A minibinder against the ParE toxin

The target is ParE, the toxin of a parDE type II toxin-antitoxin system from Hyphomicrobiales.

Target sequence: MKSRRVSFSEQAQADLFEIETWLEAQISKQTARRYVDRLIETCTKLDLASNRGSSRDDVVAGLRVIGFERRITIAFVVDETDVLILRLFRSGKDWETAFGDD

Starting minibinder, 92 residues: EDEEEIKRLRERVKKNPRLLRRYERFKERQPFIKKLVERNIGKGNLAFLFPDDELRPRVIDKNTSPEEQRKILKSALRYQEKRFLRKLLAEA

Here is the predicted structure of the unmutated complex.
């Protein structure tokens, strides 16, 4: 069984920054850090189970999505060697438009 | 060598206000990304700062000494900045 490297796109890195920053302002610095760390841990588990979630080829060819704690939609793609996390959307966002004409 | 190239790329980006705004947002989040990597070292096969094959030899894990971790992370963040600056200029 071969594991895949998990990486975050530049936009996913910006999404992580915004999520932690928002939670820090809403609750506390410590709670925000713990939440983001759990989110990253969930993303890294895709290295062995990268076919999890739902295919959304209707939005972008090859796109997969999975929910995290009903608060985050993880959007990612998978090839033979890598899982690339494309975006991390907060629940209730119309994330499909982020992939519109692209 | 990288330091001088990064300086030249920065100067080119600064001349274009649209690119400068994008670069400044990138810079704002980089200290956060550094801390995020530091507290998540050793979690799986993670390469989240370096989304391409050029970064494979620079995996930081729990077996890497603290001094070596700092060196690798510094180089990786510098490389990420250079790559971002090149991307901005290629889009212009």
């Amino acid at each position: 069984m071969k594991s895949r490297r998990v990486s975050f796109s530049e936009q996913a890195q910006a999404d992580l920054f915004e999520i932690e920053t928002w939670l820090e302002a809403q609750i506390s610095k410590q709670t925000a850090r713990r939440y983001v760390d759990r989110l990253i841990e969930t993303c890294t588990k895709l290295d062995l189970a990268s076919n999890r979630g739902s295919s959304r080829d209707d939005v972008v060819a090859g796109l997969r999505v999975i929910g995290f704690e009903r608060r985050i939609t993880i959007a990612f793609v998978v090839d033979e060697t890598d899982v690339l996390i494309l975006r991390l959307f907060r629940s209730g966002k119309d994330w499909e438009t982020a992939f519109g004409d692209d | 060598e990288d330091e001088e190239e990064i300086k030249r790329l920065r100067e080119r980006v600064k001349k274009n206000p649209r690119l400068l705004r994008r670069y400044e947002r990138f810079k704002e989040r980089q200290p956060f990304i550094k801390k995020l990597v530091e507290r998540n070292i050793g979690k799986g096969n993670l390469a989240f700062l370096f989304p391409d094959d050029e970064l494979r030899p620079r995996v930081i894990d729990k077996n890497t000494s603290p001094e070596e971790q700092r060196k690798i992370l510094k180089s990786a963040l510098r490389y990420q900045e250079k790559r971002f600056l090149r991307k901005l200029l290629a889009e212009a």

The starting design lays its second helix across the target's helical surface, with binder F32 against target L16, F17 and E20, and binder L36 against target I40. Alongside, a binder strand meets a target strand: binder A47 pairs backbones with target V6, while binder L46 rests on target F8 and T44. Salt bridges join binder R29 and K87 to target E10. All structures and outcomes here come from a structural model and are plausible but untested predictions.

Each design makes swaps in the reference, the best binder up to that point.

1. The first design is K43→R/P51→K/K87→R. Binder K43 grazes target D37 and T44, binder P51 grazes target S7, F8 and L84, and binder K87 pairs with target E10. The modelled interaction gets much weaker. No reliable pose emerges, so the contacts cannot explain the loss, though removing proline may loosen the loop after the binder's strand.

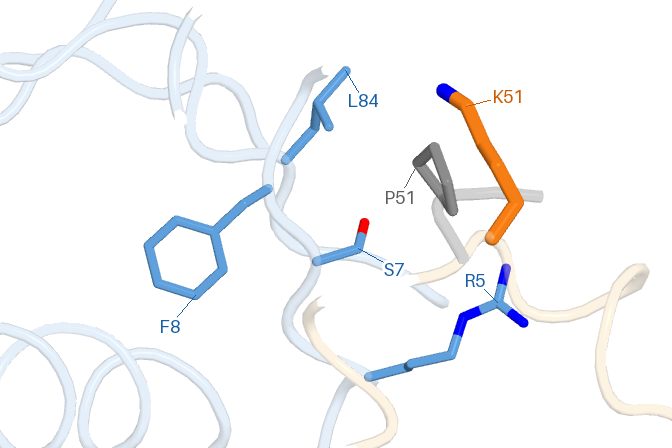
P51→K overlaid on the reference pose, with the old side chain gray, the new one orange, and target R5, S7, F8 and L84 blue. Throughout, dashed lines are the polar contacts of just the one model drawn; the text follows the consensus of the predictions, so the two can differ.

2. R39→G/K87→R repeats the swap opposite target E10 and removes an arginine that bridges to target E20 and D37 while lying against target R33. This design is expected to be a far weaker binder, and its placement is uncertain. Glycine cannot form salt bridges and tends to destabilize helices, but K87→R may also contribute.

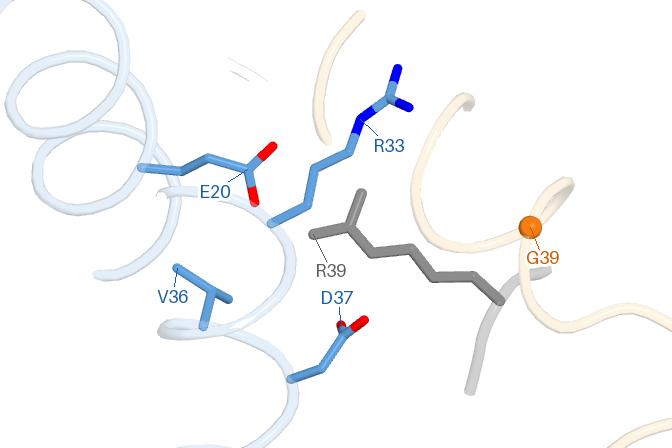
R39→G overlaid on the reference pose, near target E20, R33 and D37.

3. In R29→E/D53→L/R56→K, the first swap replaces an arginine that pairs with target E10 and touches target A14 and F17. Binder D53 has no lasting contact, and binder R56 lies against target R5. The modelled interaction weakens sharply, leaving no dependable pose. Repulsion between the new glutamate and target E10 is one possible cause.

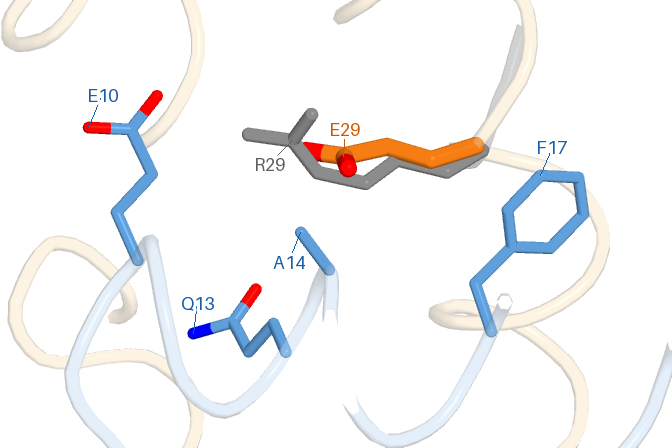
R29→E overlaid on the reference pose, near target E10, A14 and F17.

4. I41→V/L49→K/K82→M alters a loop, the strand and the third helix. Of the old residues, only L49 reaches the target, brushing its Q13. The design is expected to be a much stronger binder and becomes the reference. The pose shifts: binder K49 rests on target S7, hydrogen-bonds through its backbone to target F8 and Q13, and forms a salt bridge with target D82, despite the like charge of target R5 nearby. Binder A47 also pairs with the target's F8 backbone, and binder F48 settles against target Q13. Fuller strand pairing probably outweighs the salt bridges lost from binder R29 to target E10 and from binder R39 to target E20, although no single swap can be credited.

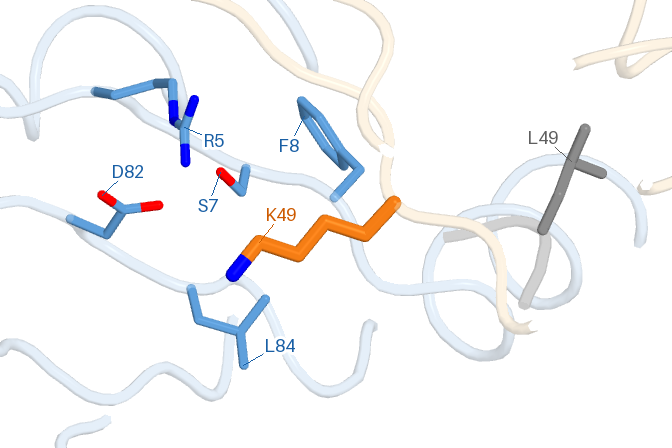
L49→K near target R5, S7, F8 and D82, with the earlier binder overlaid on this design's pose.

5. The next design is A47→S/Q80→K. Binder A47 lies against target R5 and S7, and binder Q80 now hydrogen-bonds to target E10. The modelled interaction gets weaker. The serine keeps the strand pairing and hydrogen-bonds to target S7, but the lysine merely touches target E10, and binder K49 loses its bridge to target D82. These lost bonds may cost more than the serine gains.

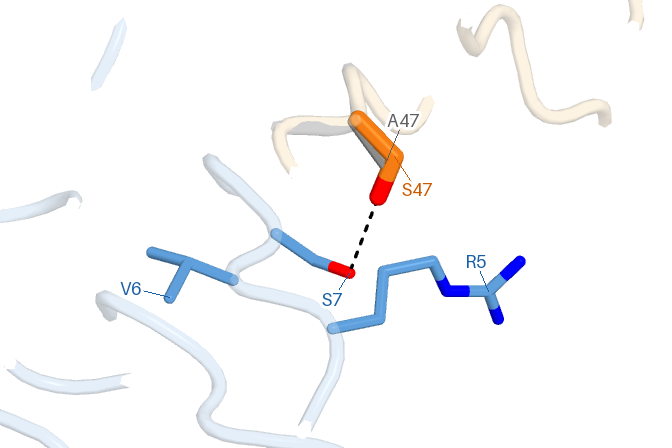
A47→S beside target R5, V6 and S7.

6. L36→Y/L46→Y/A47→L enlarges three side chains. Binder L36 touches target Q13 and L16, binder L46 touches target V6, F8 and T44, and binder A47 lies along the target's strand. A far weaker binder is expected, with no trustworthy pose. The added bulk plausibly holds the paired backbones apart.

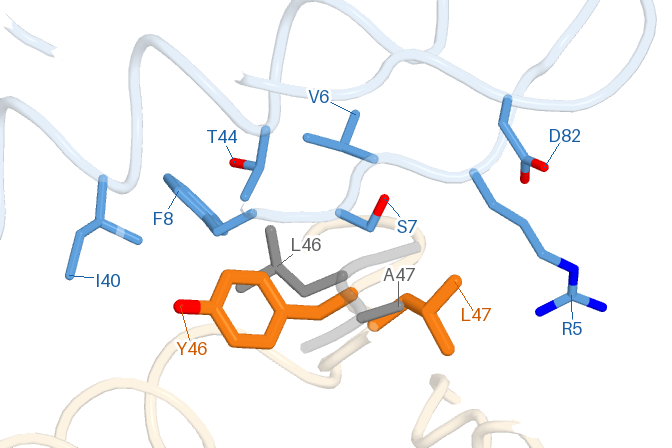
A47→L and L46→Y among target R5, V6, S7, F8 and T44.

7. F32→Y/L46→F adds a hydroxyl to the ring lying on target L16, F17 and E20, and replaces the leucine against target V6, F8 and T44. The modelled interaction weakens. Both new residues keep those neighbours, and the tyrosine adds hydrogen bonds to the target's E20 and L16 backbone. However, binder N40 parts from target I40 and binder A47 from target S7, suggesting that the larger groups disturb the surrounding fit.

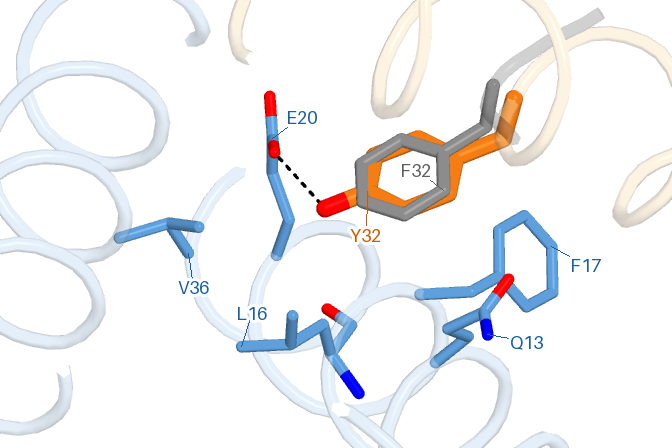
F32→Y beside target L16, F17 and E20.

8. R39→N/F48→Q/F50→S replaces the arginine beside target R33 and two strand phenylalanines. Both rings touch target Q13, and binder F48 also meets target F8. This design is expected to bind much more weakly, and it cannot be placed with confidence. Smaller polar side chains probably fail to replace the aromatic packing around the strand.

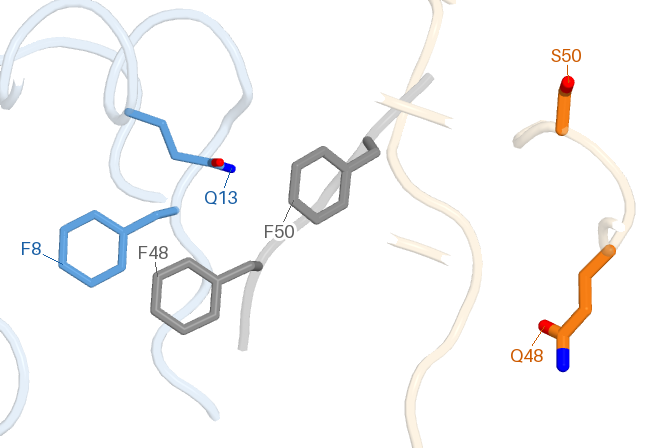
F48→Q and F50→S overlaid on the reference pose, near target F8 and Q13.

9. L36→V/D61→E shortens the leucine against target Q13 and L16 and lengthens a loop aspartate that pairs with target R5. The modelled interaction becomes far weaker, with no clear binding arrangement. Valine has less reach and suits helices less well, while glutamate may misplace the charge; either could matter.

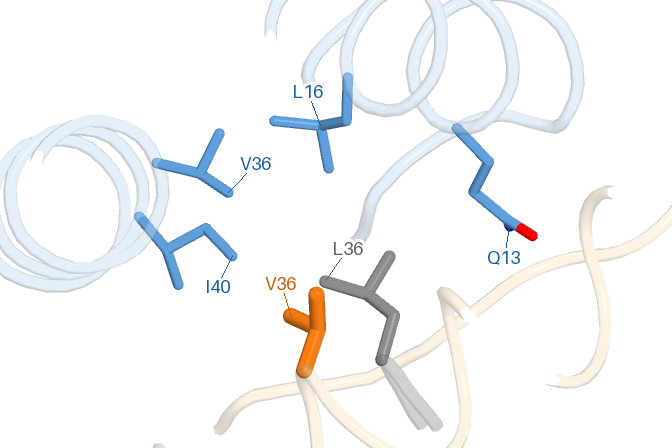
L36→V among target Q13, L16, V36 and I40.

10. E28→W/K49→W puts tryptophans in place of the glutamate touching target F17 and the lysine bridging to target D82. Predicted binding is about unchanged, and the reference stays. Binder W28 still touches target F17. Binder W49 gives up the salt bridge but covers target S7 and L84 and extends the backbone pairing to target E10. The lysine's charge therefore seems replaceable.

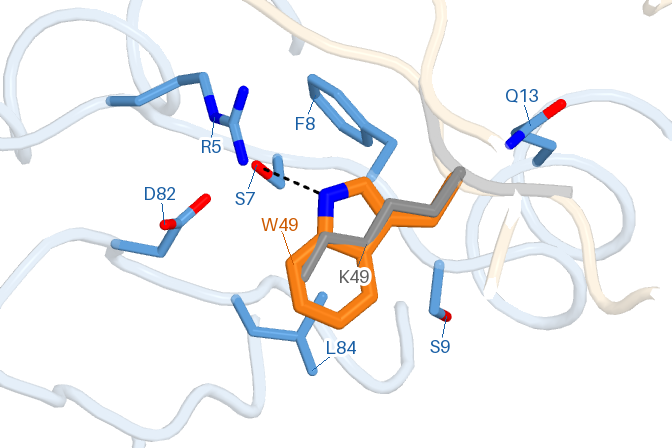
K49→W near target S7, F8, D82 and L84.

11. R39→W/F48→K exchanges a charge for a ring beside target R33, and a ring for a charge against target F8 and Q13. The result is expected to be a much weaker binder. No convincing pose is found. As in design 8, binder positions 39 and 48 change together, so their effects cannot be separated, though lysine is probably a poor substitute for a ring against target F8.

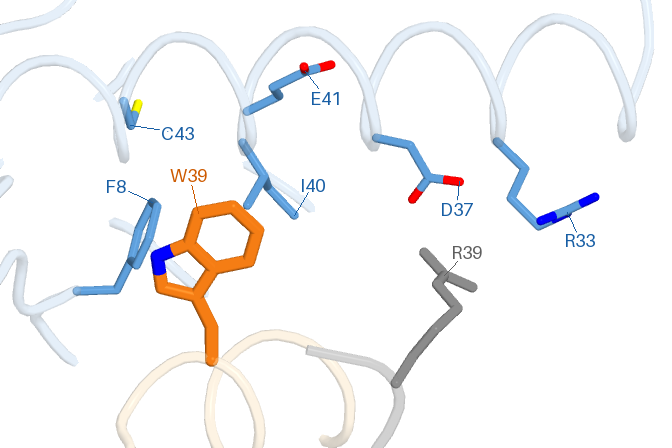
R39→W overlaid on the reference pose, near target R33, D37 and I40.

12. L46→I/K49→T changes the leucine on target V6, F8 and T44 and the lysine that reaches target S7 and D82. The modelled interaction gets stronger, and this design becomes the reference. Binder I46 retains target F8 and T44. Binder T49 pairs backbones with target F8 and E10, keeps the bond to target Q13, and adds a side-chain hydrogen bond to the target's F8 backbone. Both new residues branch at the beta carbon, a shape that favors strands and may steady the longer pairing.

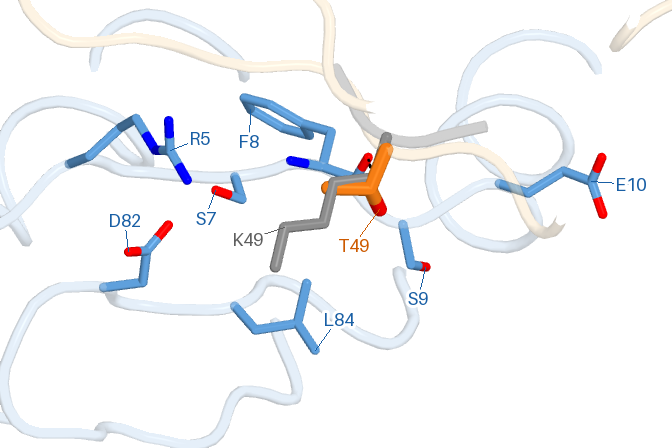
K49→T near target S7, F8, E10 and D82.

13. I46→T/A47→Y/F48→Y changes consecutive strand residues that together touch target R5, S7, F8, Q13 and T44. A much weaker binder is predicted. Binder Y47 gains a hydrogen bond to target D82, but neither it nor binder T46 holds target F8, and binder T49 loses its backbone bonds to target F8, E10 and Q13. The strand appears to peel away, perhaps because tyrosine is too large for the alanine's place.

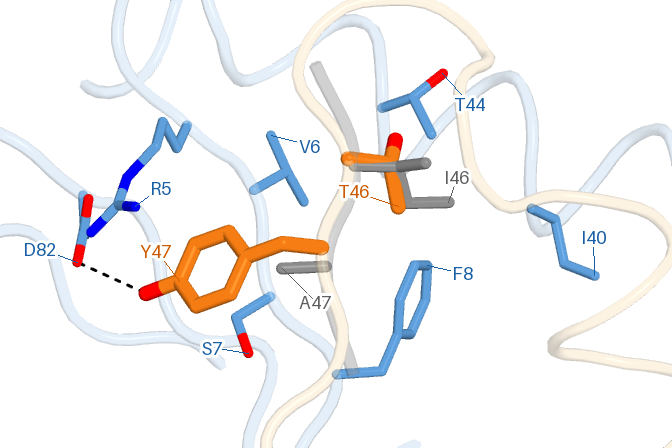
A47→Y and I46→T near target R5, F8, T44 and D82.

14. R29→E/F32→H/R39→Q alters the second helix, where binder R29 touches target A14 and F17, binder F32 covers target L16, F17 and E20, and binder R39 meets target R33. The modelled interaction gets far weaker. The pose shifts, the new residues at most skim the target, and binder E28 leaves target F17. Loss of nonpolar cover over target L16 and F17 is a likely contributor.

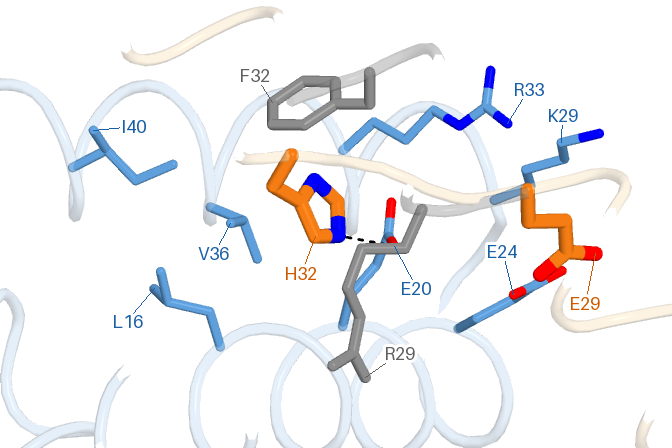
F32→H and R29→E near target L16, E20, K29 and R33, with the earlier binder overlaid on this design's pose.

15. K35→D/N40→F replaces a lysine with no lasting target contact and an asparagine resting on target I40. The modelled interaction stays about as strong, and the swaps are not kept. Binder D35 bridges to target R33, binder F40 touches target D37 and I40, and binder R39 bridges to target D37, while binder L36 loses target Q13. Exposed salt bridges may gain little because water already satisfies their charges.

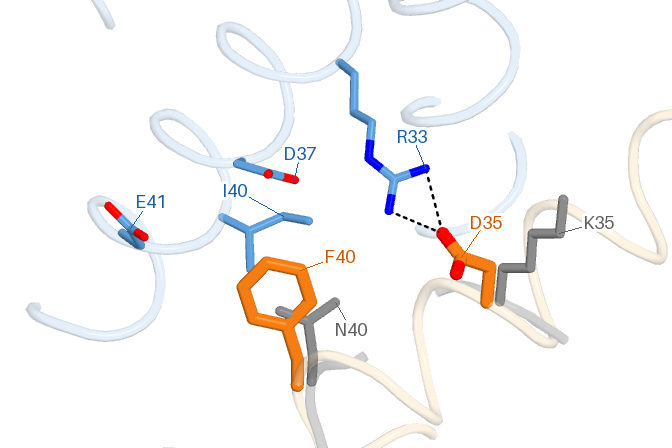
N40→F and K35→D beside target R33, D37 and I40.

16. E28→M/I46→W/P51→N replaces the glutamate on target F17, the isoleucine on target F8 and T44, and the proline now on target E10. This design is expected to be a far weaker binder. The methionine keeps its neighbour, but the tryptophan leaves target T44 for target Q13, L16 and I40, and the asparagine makes no lasting contact. Binder A47 loses target S7, and binder T49 unpairs from target E10. Bulk at one end of the strand and flexibility at the other may together unseat it.

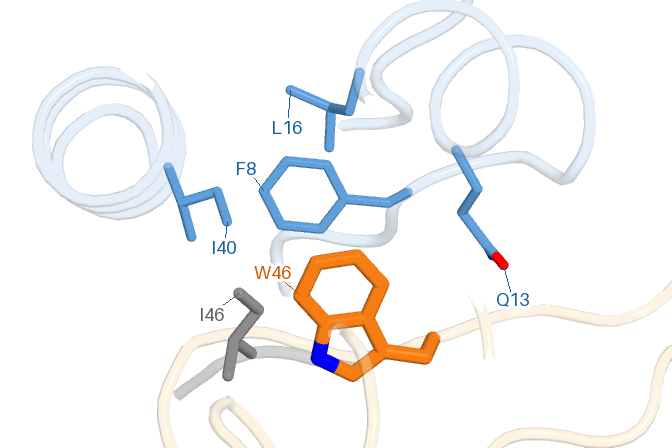
I46→W near target F8, Q13, L16 and I40, with the earlier binder overlaid on this design's pose.

The best overall is design 12, which differs from the start by I41→V/L46→I/L49→T/K82→M. It is expected to be a much stronger binder than the starting design, and its interface is modelled with confidence.

Final sequence: EDEEEIKRLRERVKKNPRLLRRYERFKERQPFIKKLVERNVGKGNIAFTFPDDELRPRVIDKNTSPEEQRKILKSALRYQEMRFLRKLLAEA

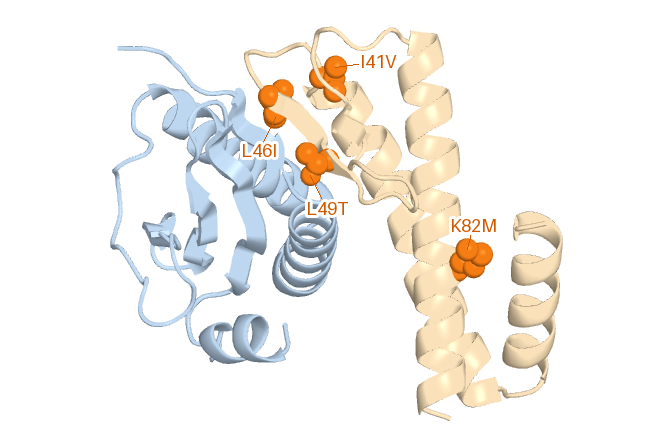
The whole final complex, with the target pale blue, the binder pale orange and the side chains that differ from the start as orange spheres.

The predictions favor a binder whose strand pairs with the target's backbone from V6 through F8 to E10. On that binder strand they favor a medium aliphatic residue at 46, alanine at 47 and phenylalanines at 48 and 50, followed by proline at 51. Position 49 accepts lysine, tryptophan or threonine, with threonine present in the best design. On the binder's second helix, the favored set is R29, F32 and L36 over target Q13, A14, L16 and F17, with R39 retained beside target R33. At the edges, binder D61 meets target R5, and binder Q80 and R83 meet target E10.

Because the swaps come in groups, these preferences are inferences. The predictions argue against aromatic residues at binder position 46, bulk at 47, an acid at 29, and polar replacements for the rings at 32 and 48. Extra side-chain hydrogen bonds and salt bridges do not reliably strengthen the modelled interaction, whereas both improved designs extend the backbone pairing.